# Shaping a minibinder for a DjlA N-terminal domain

The target surface is mostly helical, with nonpolar and aromatic side chains, several acidic residues and a neighboring N-terminal loop. It belongs to a co-chaperone DjlA N-terminal domain-containing protein from Oscillospiraceae, and a 65-residue, four-helix minibinder covers it.

Target sequence: MFLDEFGPIEAEAFLTLAADMIEEDGVVTEEESAMLDEYTRALGVIGFTYDACATAAARDTLAQLNEVSKRKVYMELYQFAMADGVEAPEERMALNELRDALQLSEEVCEKLELAVNELNAAYVAIDAALTDEEDAEETPAE

Starting binder: REEVRRELRGEARESLARLERGEPASGFTRMLMFHPRFYHPGLAERMRRRGITAAEILRRVIAAA

This is the structural model for those sequences.
Amino acid sequence: MFLDEFGPIEAEAFLTLAADMIEEDGVVTEEESAMLDEYTRALGVIGFTYDACATAAARDTLAQLNEVSKRKVYMELYQFAMADGVEAPEERMALNELRDALQLSEEVCEKLELAVNELNAAYVAIDAALTDEEDAEETPAE
Amino acid sequence: REEVRRELRGEARESLARLERGEPASGFTRMLMFHPRFYHPGLAERMRRRGITAAEILRRVIAAA
């Protein structure tokens, strides 16, 4: 997680935006709820509750971060949006709003998205390699 | 793009060097160990079951990129 050095105010702001992204279709899956809970625990925010009215303030809070931290926020939320492997139009709109609020250029955000996509491809390759190793180990020598 | 792959490989190499020097895990390393729980659940289970270390993940990222 890129955000492990955030203070409580920044952590709560991030969680608000993540929860808002999940809530856009009006239905939160068990997978989405579990993901949000793990981020909440990892960031150390006790008693987080989503408040849709806090979304604009959350973006303002994160906009005060330095450039590197803002890029990290964008990358994490892009990971959130790509959780099911499909980019919904609503999630794209939320990412565009985030880019503008954080004053990040389109070019920077495109590079960050490419970086996330390359990391996801690496995860897939690692998973496949470990599966092959396990299959070889499980092949009976008998 | 190849430029992005080169940058990721460099970040992974620096993160691995930090672990080998006994320094605290980088944010990149912590990200690589956190995200599989949700985005790559098969990998996360293998990491837990086989005791795959952060250094091993970083080495495979360097090799894959």

Every structure here, like every gain, loss or tie, is a computational estimate rather than a measurement. Mutations are always in the binder, and each variant is built on and compared with the parent, the best design so far.

## Helix 2 and the binder's C-terminal half

The modeled complex suggests that F34Y+R60Q loosens binding. In the parent, F34 rests against target M1 and A42, while R60 lies along target I126 and L130 and pairs with E133. The mutations add a hydroxyl at one site and remove a charge at the other. Either could matter, but the variant cannot be placed reliably.

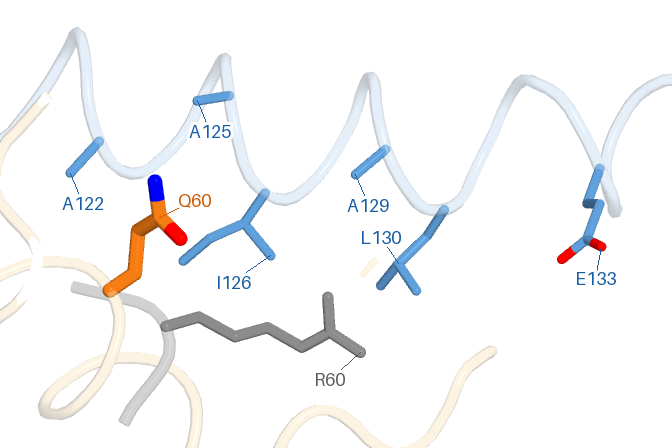
R60Q, with the old side chain in gray, the new one in orange and target residues, including I126, L130 and E133, in blue. These views use one predicted model apiece and draw its polar contacts as dashes; a bond that most other predictions lack is treated as absent in the text.

F28V+L43M is predicted to compromise affinity. Binder F28 has no steady target contact, whereas L43 sits against target Y123 and D127. With no dependable pose for the variant, a disturbed fold and poorer interface packing are both possible.

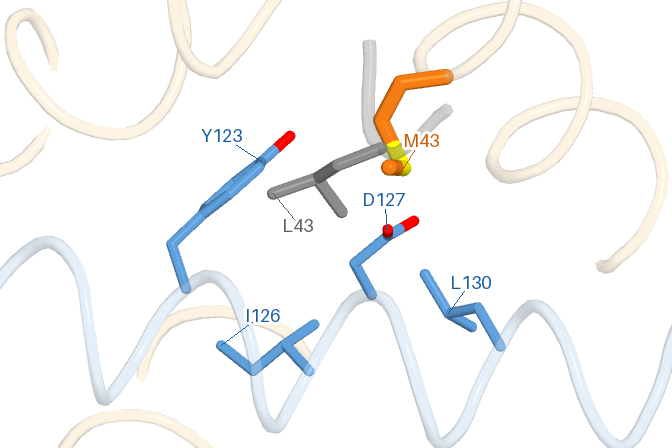
L43M beside target Y123, I126, D127 and L130.

Y39M brings a predicted loss of affinity. The binder's tyrosine fits against target M35, Q79 and A83. Methionine's placement is uncertain, but this lone mutation suggests that a flexible chain is a poor substitute for the flat ring.

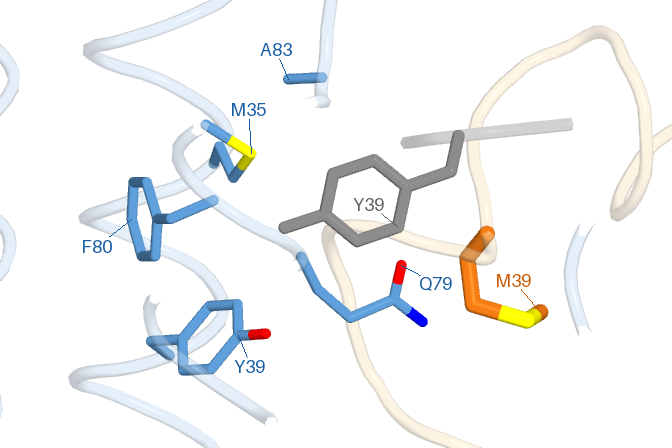
Y39M, laid onto the parent's pose, near target M35, Q79 and A83.

Set against the parent, G27D+A65L is a stronger binder in the model. G27 only grazes target F2, and D27 finds no steady partner. At the binder's C-terminus, L65 reaches target E118, where alanine had no lasting contact. The extra packing may help, though the pose also shifts, bringing binder M33 against target L119 and Y123. Both mutations carry forward.

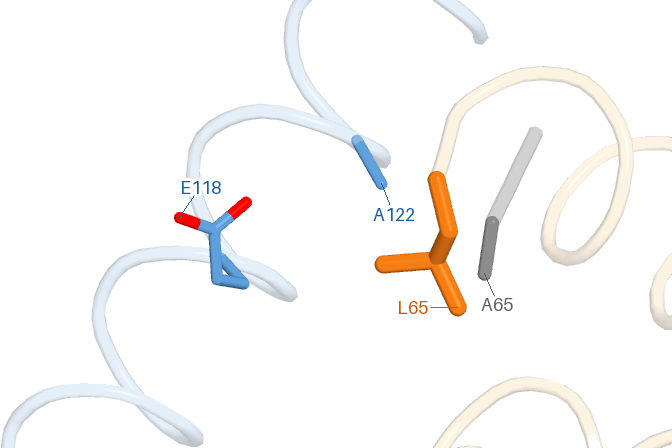
A65L beside target E118 and A122.

Let's talk about L32V+F38V, which is predicted to help binding greatly. The pose shifts again. Binder position 32 moves from target F2 and L119 to Y123, while position 38 leaves target V116, L119, N120 and Y123 for M35, E38 and Y39. Binder E7, D27 and R30 gain salt bridges to target K111, K72 and D4, respectively. Smaller side chains may let helix 2 seat better, though neither can be credited alone. This becomes the parent.

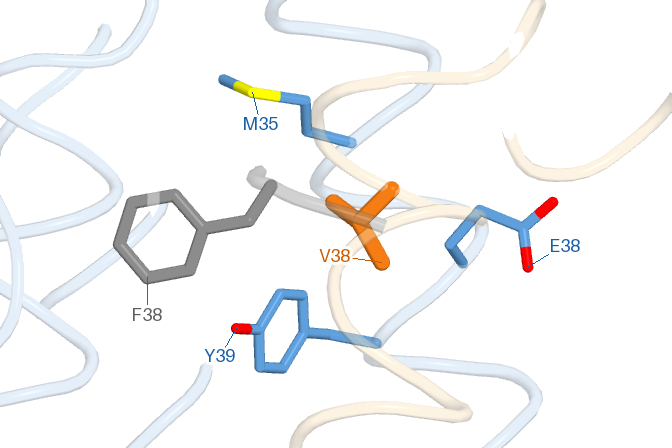
F38V near target M35, E38 and Y39, with the old binder laid onto the new pose.

## Nonpolar contacts across helices 1 to 3

Modeling suggests that L8W+F34D loosens binding. W8 keeps leucine's contacts with target A115 and L119 and adds M75. D34 still touches target M1 and hydrogen-bonds to the F2 backbone, but gives up the ring's packing against target Y39 and A42. That loss may outweigh anything tryptophan adds.

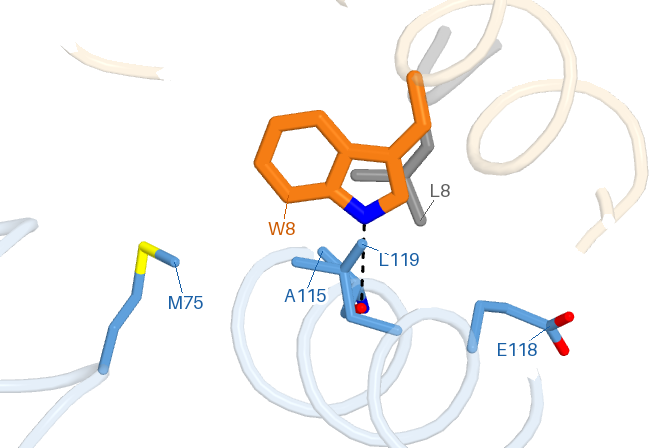
L8W among target M75, A115, E118 and L119.

F34Y+L43R is expected to compromise affinity severely. Y34 trades target M1 for E38, and R43 leaves target Y123 to form salt bridges with D127 and E134. The binder shifts, and its M31 loses target F2 and L119. The new charge pairs apparently cannot make up for disturbed packing.

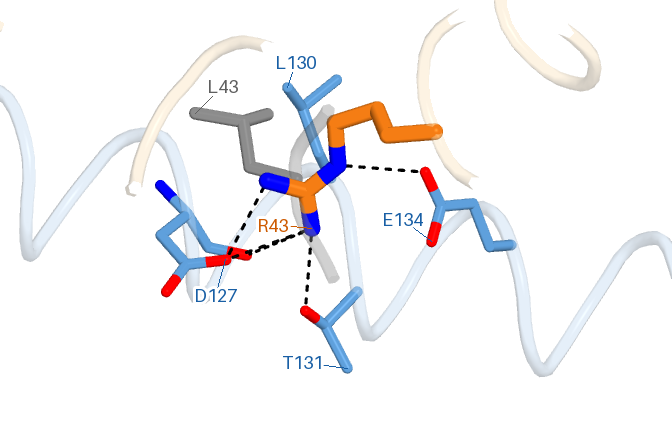
L43R near target D127, L130, T131 and E134, with the old binder laid onto the new pose.

## The binder's N-terminus and the helix 2–3 junction

The R1K+R37M variant is computed to be a stronger binder than its parent. K1 preserves the salt bridge to target E118, while M37 gives up one to target E38 and merely brushes that residue. Binder H35 and Y39 gain hydrogen bonds to target Y123 and E76, respectively, so the benefit may be indirect. Both mutations stay.

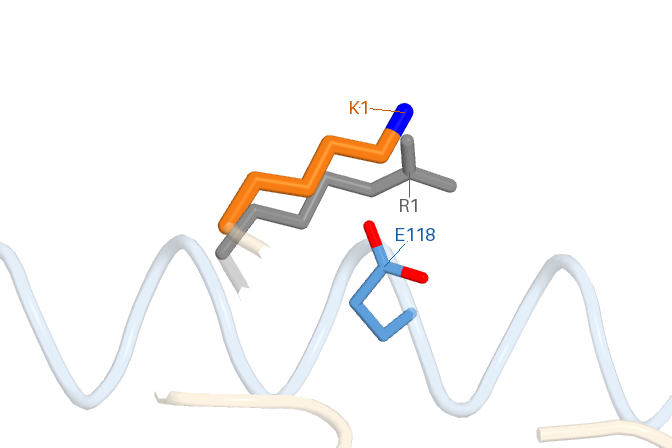
R1K beside target E118.

Next is K1S, which helps binding in the model. Serine replaces lysine's packing and salt bridge with a hydrogen bond from its own backbone to target E118. A positive side chain seems unnecessary here, although the contacts do not explain the gain. S1 joins the parent.

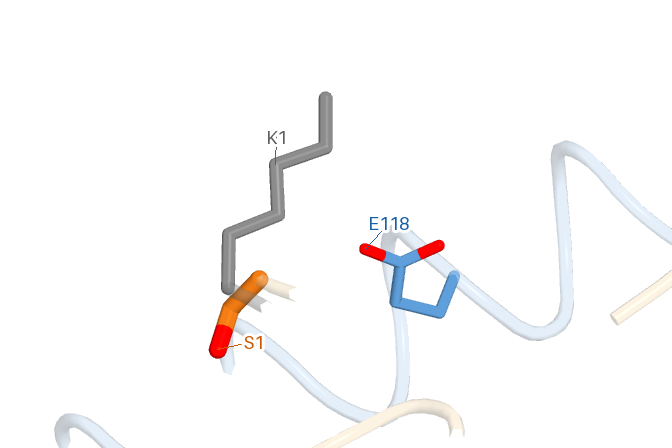
K1S beside target E118.

The modeled complex suggests that G42N loosens binding sharply. Glycine, in helix 3, lightly touches target D127, and asparagine holds no steady contact. Far away, binder V4 slips from target L114 and A115 to E110. Glycine's small size or backbone freedom may support the binder's shape, but local contacts offer no clear answer.

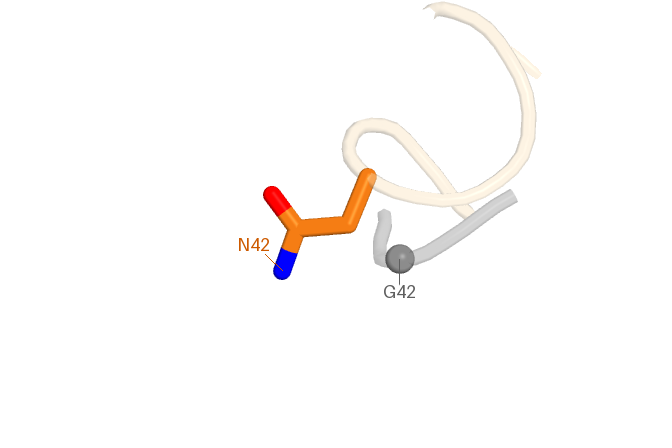
G42N, with no target residue close enough to be drawn.

The P36I mutation is predicted to leave affinity about the same. Both side chains lean on target Y123, suggesting that either nonpolar residue can do this job, even as neighboring contacts rearrange. The parent keeps its proline.

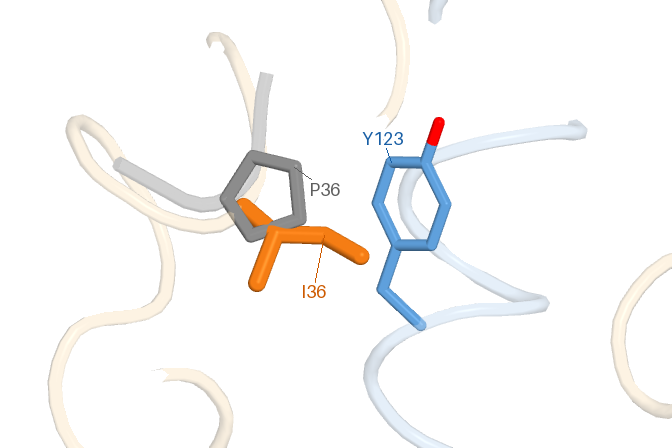
P36I beside target Y123.

## Helix 1, helix 2 and the target's acidic end

L8V+F34W brings a large predicted loss. V8 keeps target A115 but exchanges L119 for K111 and L114. W34 retains phenylalanine's packing partners and adds hydrogen bonds to target Y39 and E76. Binder V4 and R5 lose their usual packing, so a displaced helix 1 may cost more than those bonds return.

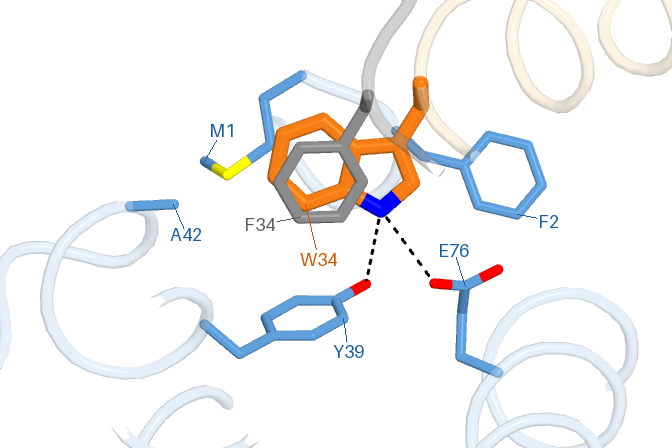
F34W among target M1, F2, Y39, A42 and E76.

Against the parent, R5E+R50N is a far weaker binder in the model. R5 pairs with target E118, and R50 with target E133, E134 and E137. Their replacements lose all these salt bridges, with E5 touching target L114 and N50 touching L130. Poorer charge matching is a likely cause.

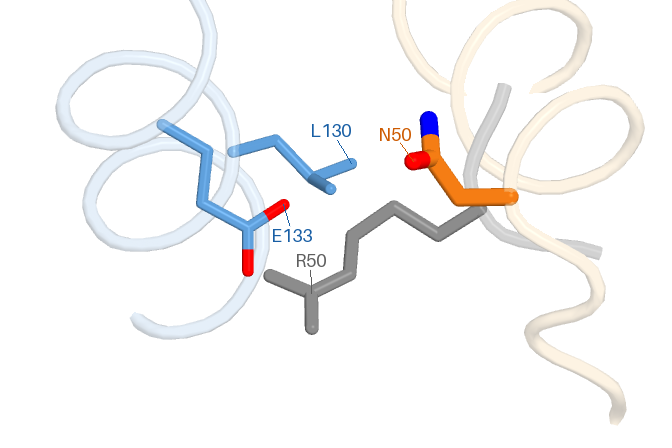
R50N near target L130 and E133, with the old binder laid onto the new pose.

Consider E7R+R46T, which leaves predicted binding about the same. R7 loses glutamate's salt bridge to target K111. T46 keeps target L130 but drops arginine's bridges to D127 and E134. These pairs may be dispensable, or the mutations may offset each other. Neither is carried forward.

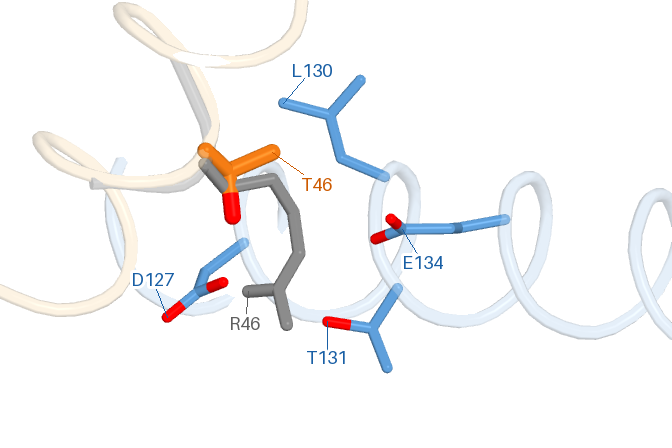
R46T near target D127, L130, T131 and E134.

## Along helix 2 and into helix 3

Modeling suggests that D27M+H40E greatly loosens binding. M27 trades a salt bridge with target K72 for contact with F2 and L3. Binder H40 hydrogen-bonds to target N120 and rests on Y123, whereas E40 only skims target D127. Losing those partners while placing one acid near another could explain the drop.

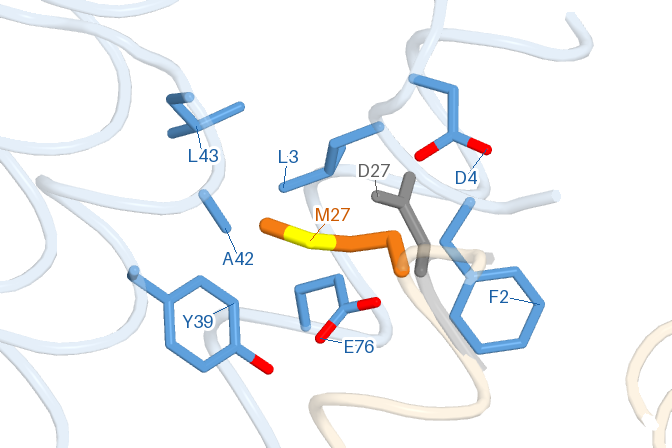
D27M near target F2, L3 and D4, with the old binder laid onto the new pose.

M31S+R46Y severely compromises computed affinity. The parent's M31 nestles among target F2, M75 and L119, and its R46 pairs with target D127 and E134. The variant has no trustworthy pose. Since an earlier variant tolerates losing R46, suspicion falls on the missing methionine, though a bulky tyrosine could also interfere.

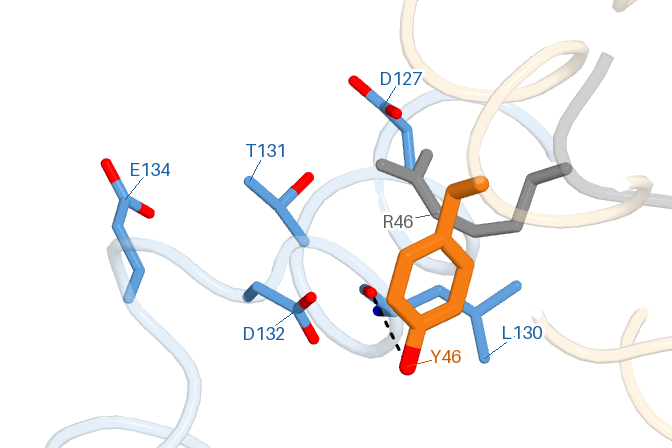
R46Y near target D127, L130, T131 and E134.

R30Y+V38A gives a predicted loss of affinity. Y30 lies against target M1 and F2 but lacks arginine's salt bridge to D4 and hydrogen bond to the M1 backbone. A38 keeps target Y39 and loses M35. Either loss could contribute.

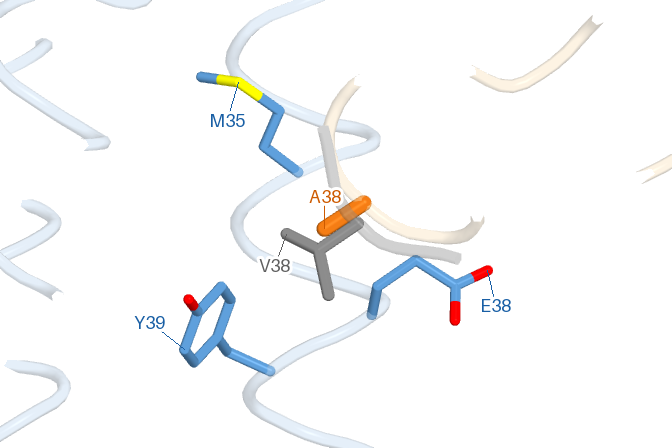
V38A beside target M35, E38 and Y39.

## The whole interface

The best design is the K1S variant, which differs from the start by R1S+G27D+L32V+R37M+F38V+A65L and is predicted to bind far better.

Final sequence: SEEVRRELRGEARESLARLERGEPASDFTRMVMFHPMVYHPGLAERMRRRGITAAEILRRVIAAL

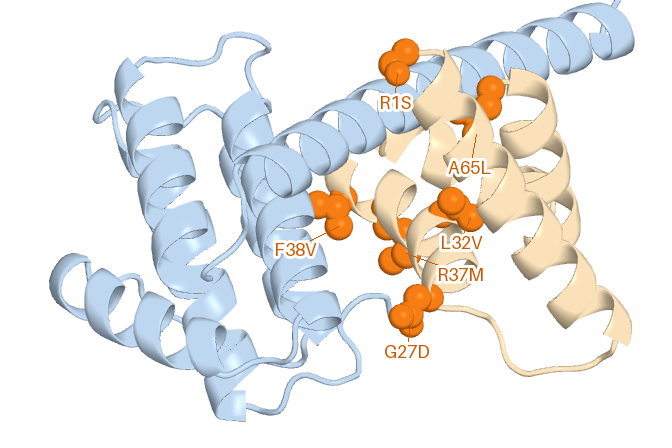
The final complex, with the target in pale blue, the binder in pale orange and side chains that differ from the start as orange spheres.

The predictions favor an interface carried by a largely nonpolar helix 2. Binder M31 covers target F2, M75 and L119, binder F34 meets target M1, F2, Y39 and A42, and the binder's aromatic Y39 lies against target M35 and Q79. Compact valines at 32 and 38 are favored as a pair, while position 36 accepts proline or isoleucine. Binder H40 and L43 complete the packing around target Y123.

Around that core, the models favor binder L8 against target A115 and L119, an acid at 27 facing target K72, and arginines at 5, 30, 50 and 60 facing target acids. Most of these preferences rest on paired mutations. Salt bridges are not all equal, since position 1 does better with serine, and those from 7, 37 and 46 appear expendable.

The predictions argue against asparagine in place of binder G42 and methionine in place of binder Y39. They also disfavor every variant that replaces F34, though each carries a second mutation. Above all, they discourage adding hydrogen bonds or charge pairs at the expense of the packing that seats helices 1 and 2.